# Designing a nanobody against Odorant Binding Protein 27

The target is Odorant Binding Protein 27 from the moth Dendrolimus.

Target sequence: MSLVTKIVFILTLGFASSQIGNRRPLHLPAELNAQFDAIAHECIKKTNNTERVWTLFKKHTFEDSDEYKRFIYCGLTTSQFYAENGVPVLEKLFELFKDDDVRQVFNNCRASLVITTPVETASSYFKCYIENSPVYMALT

Starting nanobody, 116 residues: EVQLQASGGGLVQAGGSLRLSCAASRSISNPLALGWYRQAPGKQRELVASILIDGRLKYPDSVKGRFAISRDNAENTVYLQMNSLKPEDTAVYYCNTQRGFFEEFWGQGTQVTVSS

Here is the predicted structure of the unmutated complex.
Amino acid sequence: MSLVTKIVFILTLGFASSQIGNRRPLHLPAELNAQFDAIAHECIKKTNNTERVWTLFKKHTFEDSDEYKRFIYCGLTTSQFYAENGVPVLEKLFELFKDDDVRQVFNNCRASLVITTPVETASSYFKCYIENSPVYMALT
Amino acid sequence: EVQLQASGGGLVQAGGSLRLSCAASRSISNPLALGWYRQAPGKQRELVASILIDGRLKYPDSVKGRFAISRDNAENTVYLQMNSLKPEDTAVYYCNTQRGFFEEFWGQGTQVTVSS
Repeated sequence: MSLVTKIVFILTLGFASSQIGNRRPLHLPAELNAQFDAIAHECIKKTNNTERVWTLFKKHTFEDSDEYKRFIYCGLTTSQFYAENGVPVLEKLFELFKDDDVRQVFNNCRASLVITTPVETASSYFKCYIENSPVYMALT
Repeated sequence: EVQLQASGGGLVQAGGSLRLSCAASRSISNPLALGWYRQAPGKQRELVASILIDGRLKYPDSVKGRFAISRDNAENTVYLQMNSLKPEDTAVYYCNTQRGFFEEFWGQGTQVTVSS
């Protein structure tokens, strides 16, 4: 196997994603669903994105792209679940996520978080959540 | 702390109109939602109108087409225009601003009474 083949394989790993799979749903009240949807559309406008990024979010999917990362940062800071420096606010996340198993994921992801730029900090934490969570947000 | 001042309530005959106002003590920048709620005696408080952060408007079926929410950012004021009023619209009306999913501020209520 040549070095060129290994380099191509490494480059394709940058777009890893996760999907719903065996995760159980976290159902939200209708008012919270509407607020998430409104925040998503405000952030689509602000980041010059399309509905595609909201579809990815609703499918419990991380995409390693600048446009998705900017959308995620916008949505999570606007909702105040993450601080402006990209660091999660666990107290606020725990108002939404009540079960011990998902809370442990949030704690583990926080413990391994490397703080860099705000967008990369938020994106790396969100990626950790997406990959390790036993639940997905059942958004409508 | 944001203080909300609701006004414009009163007594009106069925079929009439009222305009409620809710003035904020400081700028309401980028709220997740701005809204009007009402509570009739013996009933739970219910949403009447809201403006979401992306600008969309929400109304329950009971008032859709008769009520209109709007805001004037320059005056830090939210309005509720109520038309074709019915006796069942009689309630105390409250304004609300939501800055975070679990952080909201309420105004004092203003009484709306619709006589037959």

The site spans helical target residues from E31 to K46, along with T78, S79 and K92 in helices and Q80 and F81 in a loop. Numbering is sequential along each chain, without an antibody scheme. All structures and outcomes here are computational predictions, and none comes from an assay.

Each variant makes swaps in the nanobody's current lead, initially the starting design, and is compared with it.

## Variant 1: F102V

What does F102V do in CDR3?

Result: Predicted affinity is lower. Valine still touches target E95 but loses the ring's packing against target F81, a likely cost despite a new hydrogen bond from binder Y37 to target E31.

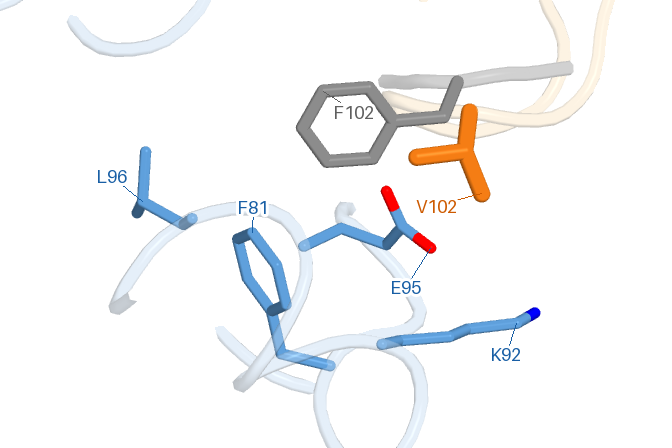
F102V beside target F81, K92, E95 and L96, with the old side chain gray, the new one orange and target residues blue. The close-ups each come from a single predicted structure, whose polar contacts are dashed; only those that persist from model to model count as bonds in the text.

## Variant 2: I53K

How does I53K fare in CDR2?

Result: Predicted affinity is far lower, and no reliable pose emerges. Isoleucine rests against target A38, I39 and E42. Lysine might complement E42, but probably fits the nonpolar part of this patch poorly.

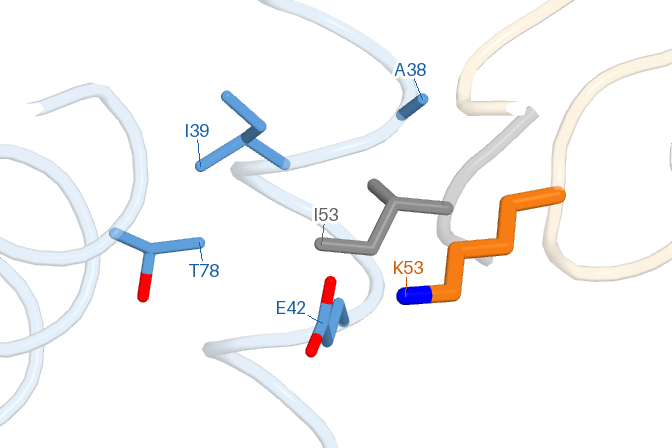
I53K with target A38, I39, E42 and T78.

## Variant 3: K58I

What follows from K58I in CDR2?

Result: Predicted affinity is higher, and this becomes the current lead. Lysine packs against target A34, whereas isoleucine makes no consistent contact; binder R56 gains packing on target A38. Shedding a charge beside a nonpolar residue may help, but the contacts leave the gain largely unexplained.

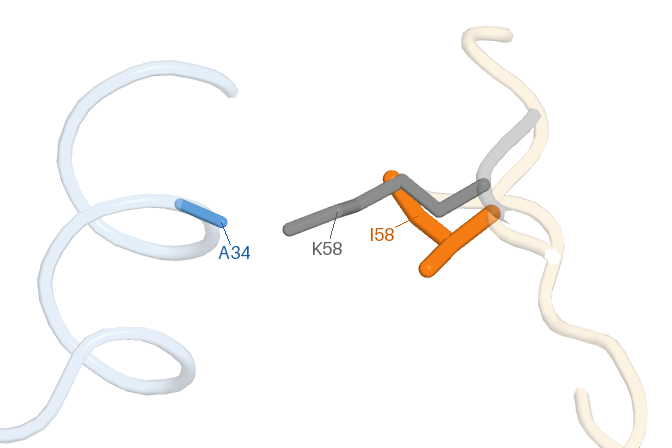
K58I with target A34.

## Variant 4: G100S and F101L

What happens when CDR3 takes both G100S and F101L?

Result: The pair gives lower predicted affinity. Glycine only grazes target S79 and Q80, while serine packs against and hydrogen bonds to Q80. Leucine keeps phenylalanine's contacts with target L32, Q35, F36, S79 and F81 but misses I39. Neither swap can be blamed individually.

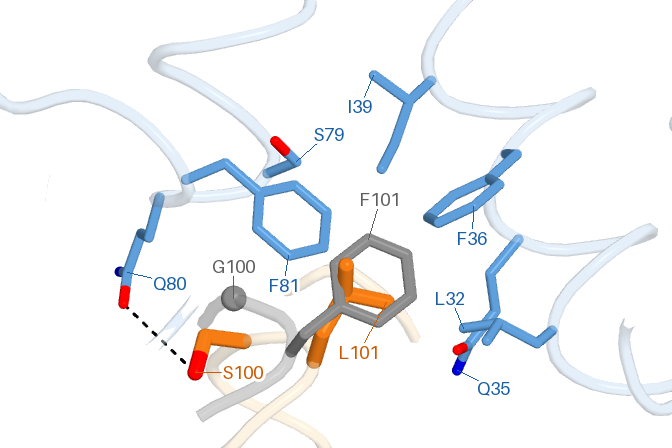
G100S and F101L with target L32, Q35, F36, I39, S79, Q80 and F81.

## Variant 5: L52P

How does CDR2 respond to L52P?

Result: Predicted affinity is much lower. Leucine covers target A34 and A38, while proline merely brushes A38. Binder D54 also ends up near the like charge of target D37. Lost nonpolar cover and a constrained backbone are plausible causes.

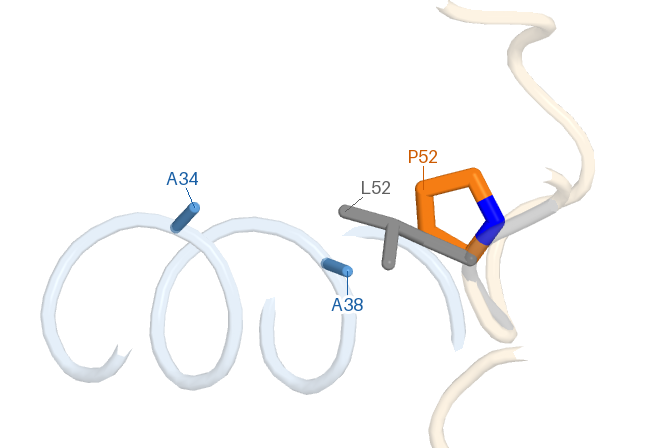
L52P with target A34 and A38.

## Variant 6: F101M

What is the effect of F101M in CDR3?

Result: Predicted affinity is about unchanged, so the current lead stays. Methionine loses target I39 but retains the ring's other contacts and adds a backbone hydrogen bond with target S79. A long, flexible hydrophobic chain apparently can substitute for the ring.

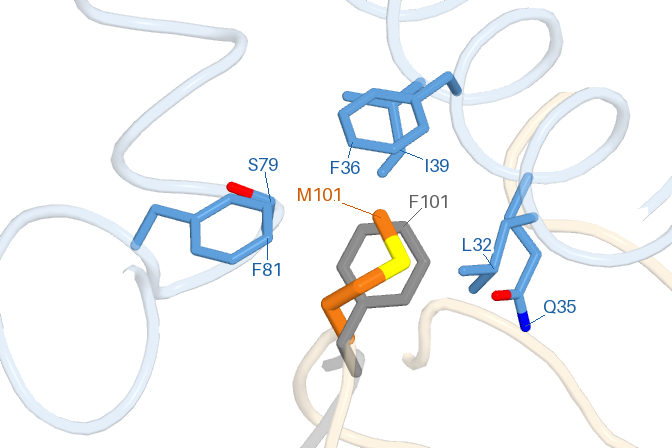
F101M with target L32, Q35, F36, I39, S79 and F81.

## Variant 7: Q98K and F102V

What do Q98K and F102V do together in CDR3?

Result: Predicted affinity is higher, and both swaps enter the current lead. Lysine keeps glutamine's hydrogen bond to target Q35 and adds packing there. Valine gives up target F81 but retains K92 and E95, while binder F101 gains a backbone hydrogen bond with target S79. Since F102V alone fared worse earlier, lysine may be responsible, but it is never tested alone.

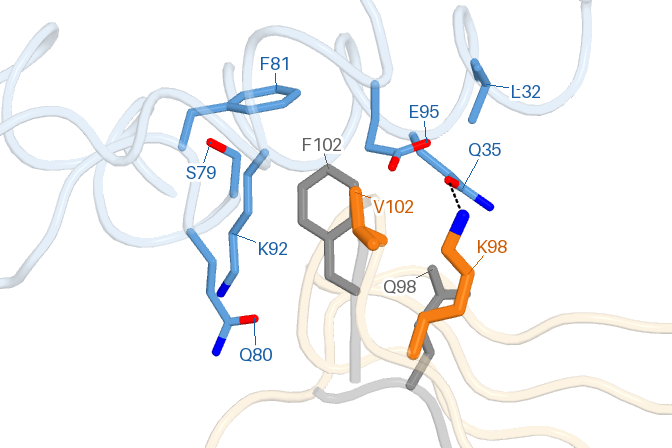
Q98K and F102V with target L32, Q35, S79, Q80, F81, K92 and E95.

## Variant 8: I53L and E103P

What comes of I53L in CDR2 with E103P in CDR3?

Result: The variant has far lower predicted affinity and no dependable pose. Leucine changes the branching of the side chain against target A38, I39 and E42. Proline removes the glutamate that hydrogen bonds to target Q80 and restricts the backbone. Either could be responsible.

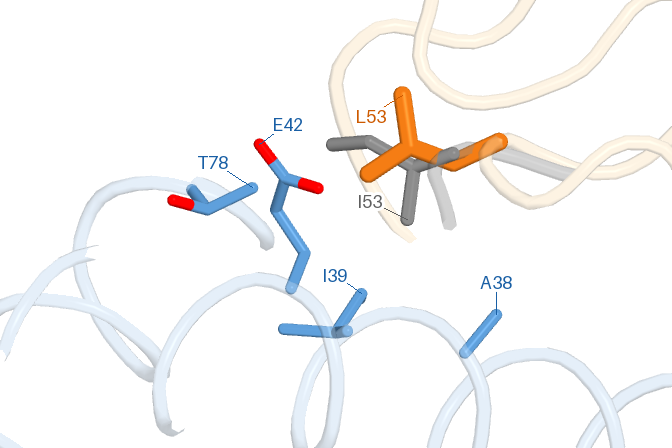
I53L with target A38, I39, E42 and T78.

## Variant 9: D54L

How does D54L fare in CDR2?

Result: Predicted affinity is far lower, with the binding pose uncertain. Aspartate's modest packing on target A38 does not explain this. Its small polar side chain may support the CDR2 turn in a way leucine cannot.

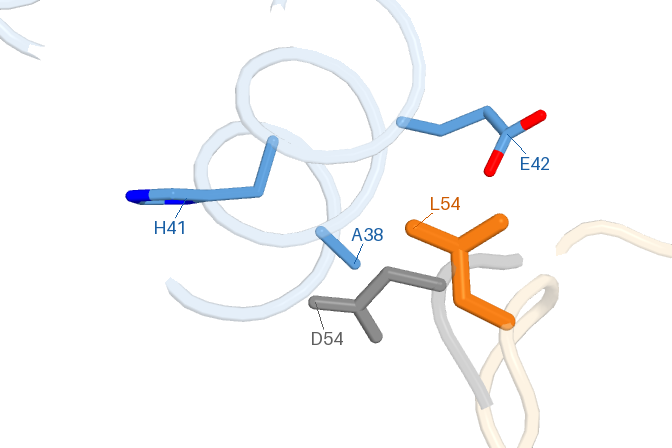
D54L with target A38, H41 and E42.

## Variant 10: R56K

What does R56K do in CDR2?

Result: Predicted affinity is essentially level, and the current lead stands. Lysine loses arginine's packing on target D37 and A38 but preserves the salt bridge to D37. This suggests that charge matters more here than shape.

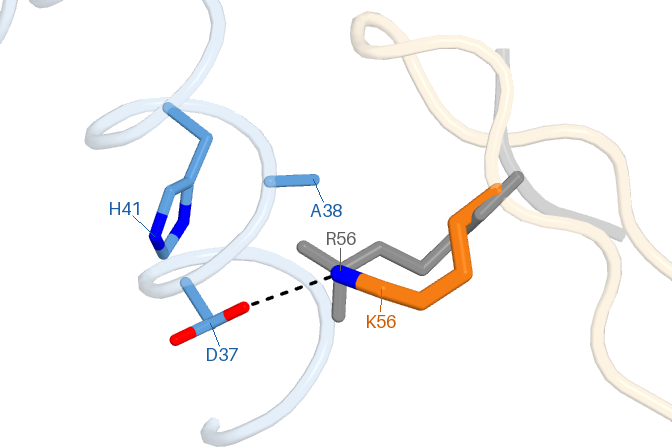
R56K with target D37, A38 and H41.

## Variant 11: I53F and G100T

What follows from I53F in CDR2 plus G100T in CDR3?

Result: Predicted affinity is much lower, and the complex cannot be modelled with confidence. Phenylalanine may crowd isoleucine's place against target A38, I39 and E42. Threonine adds bulk where glycine skims target S79 and Q80. Their effects cannot be separated.

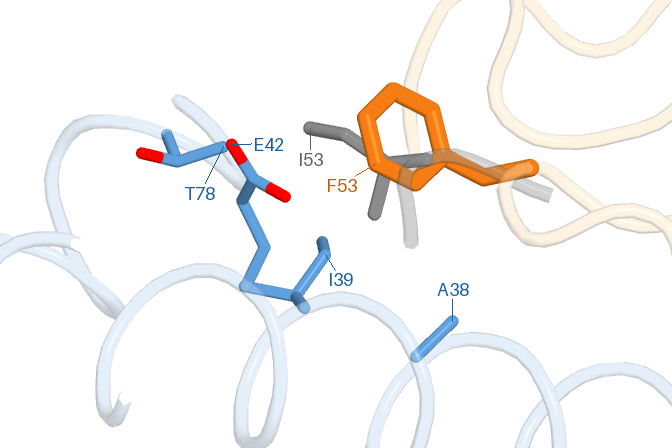
I53F with target A38, I39, E42 and T78.

## Variant 12: G100R and V102T

How does CDR3 respond to G100R and V102T?

Result: Together they give far lower predicted affinity. Arginine reaches further than glycine and hydrogen bonds to target Q80, but presses against positively charged target K92. Threonine keeps valine's contact with target E95 and loses K92. Binder F101 and E103 lose hydrogen bonds to target S79 and Q80, respectively. Repulsion is plausible, though neither swap is isolated here.

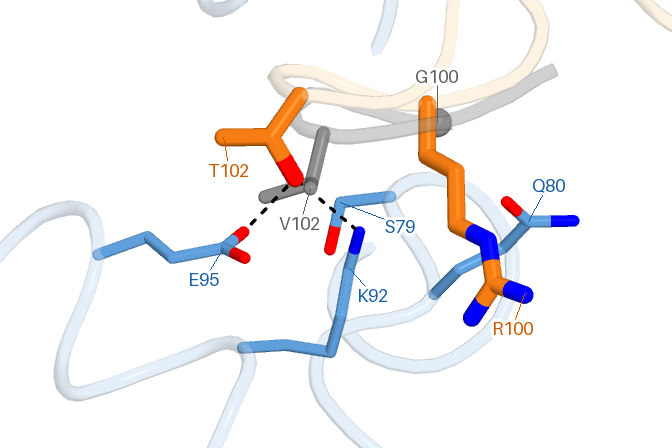
G100R and V102T with target S79, Q80, K92 and E95.

## Variant 13: D54M and K98Q

What happens with D54M in CDR2 and K98Q in CDR3?

Result: Predicted affinity is far lower, without a trustworthy pose. Methionine replaces the aspartate beside target A38, and glutamine reverses the earlier swap at the position facing target Q35. The resemblance to D54L points toward position 54, without proving it.

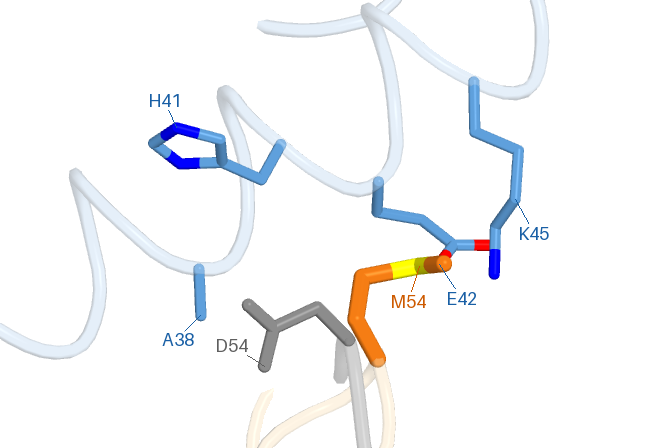
D54M, overlaid on the earlier design's pose, with target A38, H41, E42 and K45.

## Variant 14: L52P

What does L52P do in CDR2 now that the current lead carries Q98K and F102V?

Result: Again, predicted affinity is much lower. Proline packs on target A38 but loses leucine's contact with A34, and binder D54 once more approaches target D37. The repetition suggests a local CDR2 problem that the CDR3 swaps cannot offset.

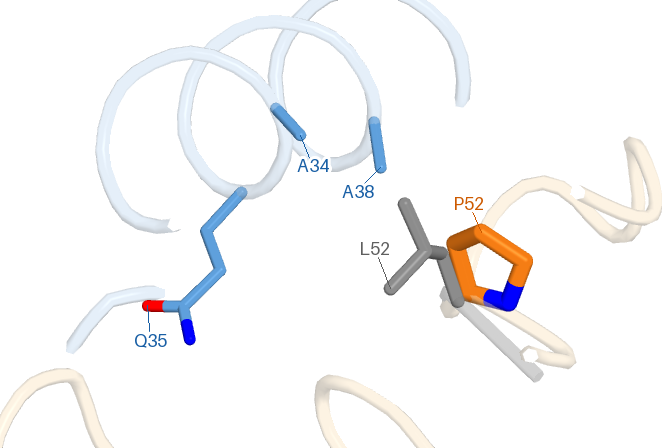
L52P with target A34, Q35 and A38.

## Variant 15: I58L

What is the effect of I58L in CDR2?

Result: Predicted affinity is higher, making this the current lead. Where isoleucine has no stable contact, leucine packs against target E31 and A34, probably because its branch lies further from the backbone. Binder L47 also reaches target E31, and binder F101 gains a backbone hydrogen bond to target K92, although binder K98 loses its bond to target Q35.

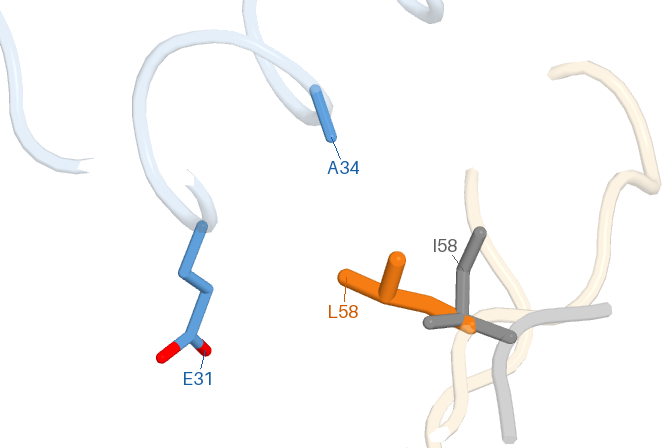
I58L with target E31 and A34.

## Variant 16: G100R

How does G100R fare alone in CDR3?

Result: On its own, it gives far lower predicted affinity. Glycine hydrogen bonds to target Q80 through its backbone. Arginine also bonds to Q80 but brings its charge against target K92, while binder L32 and L52 lose packing on target Q35. Repulsion and crowding probably outweigh the added contact.

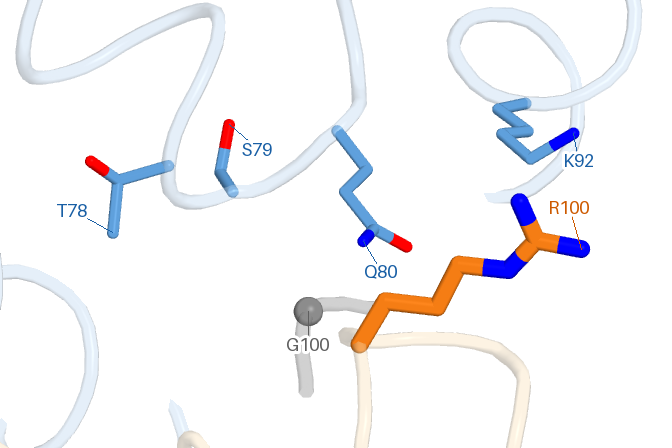
G100R with target T78, S79, Q80 and K92.

## The final design

The best design is variant 15, which carries K58L, Q98K and F102V relative to the start. Its predicted affinity is far higher than the starting nanobody's, and its interface is modelled with confidence.

Final sequence: EVQLQASGGGLVQAGGSLRLSCAASRSISNPLALGWYRQAPGKQRELVASILIDGRLLYPDSVKGRFAISRDNAENTVYLQMNSLKPEDTAVYYCNTKRGFVEEFWGQGTQVTVSS

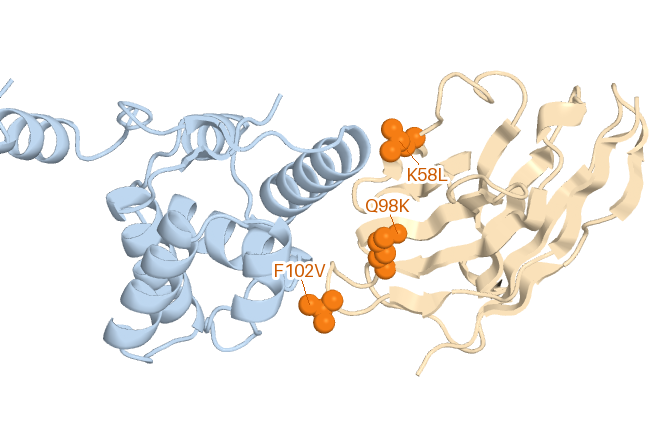
The final complex, with the target pale blue, the binder pale orange and side chains that differ from the start as orange spheres.

## What this target wants from a binder

Along the target helix, the predictions favor nonpolar cover from CDR2: L52 over target A34, Q35 and A38, I53 against target A38, I39 and E42, and L58 against target E31 and A34. Binder Y37 and L47, in the framework, also meet target E31. Binder position 54 does best as aspartate among the residues tried, and arginine or lysine at 56 pairs with target D37.

In CDR3, the predictions favor a large hydrophobic residue at 101, phenylalanine or methionine, against target L32, F36 and F81. Binder G100, V102 and E103 hydrogen bond through their backbones to target Q80. Lysine at 98 and valine at 102 are supported as a pair.

The predictions disfavor proline at binder position 52, lysine at 53, leucine at 54 and arginine at 100, near target K92. Other replacements at 53, 54 and 100 also fare poorly, but only alongside another swap, so the evidence against them is weaker.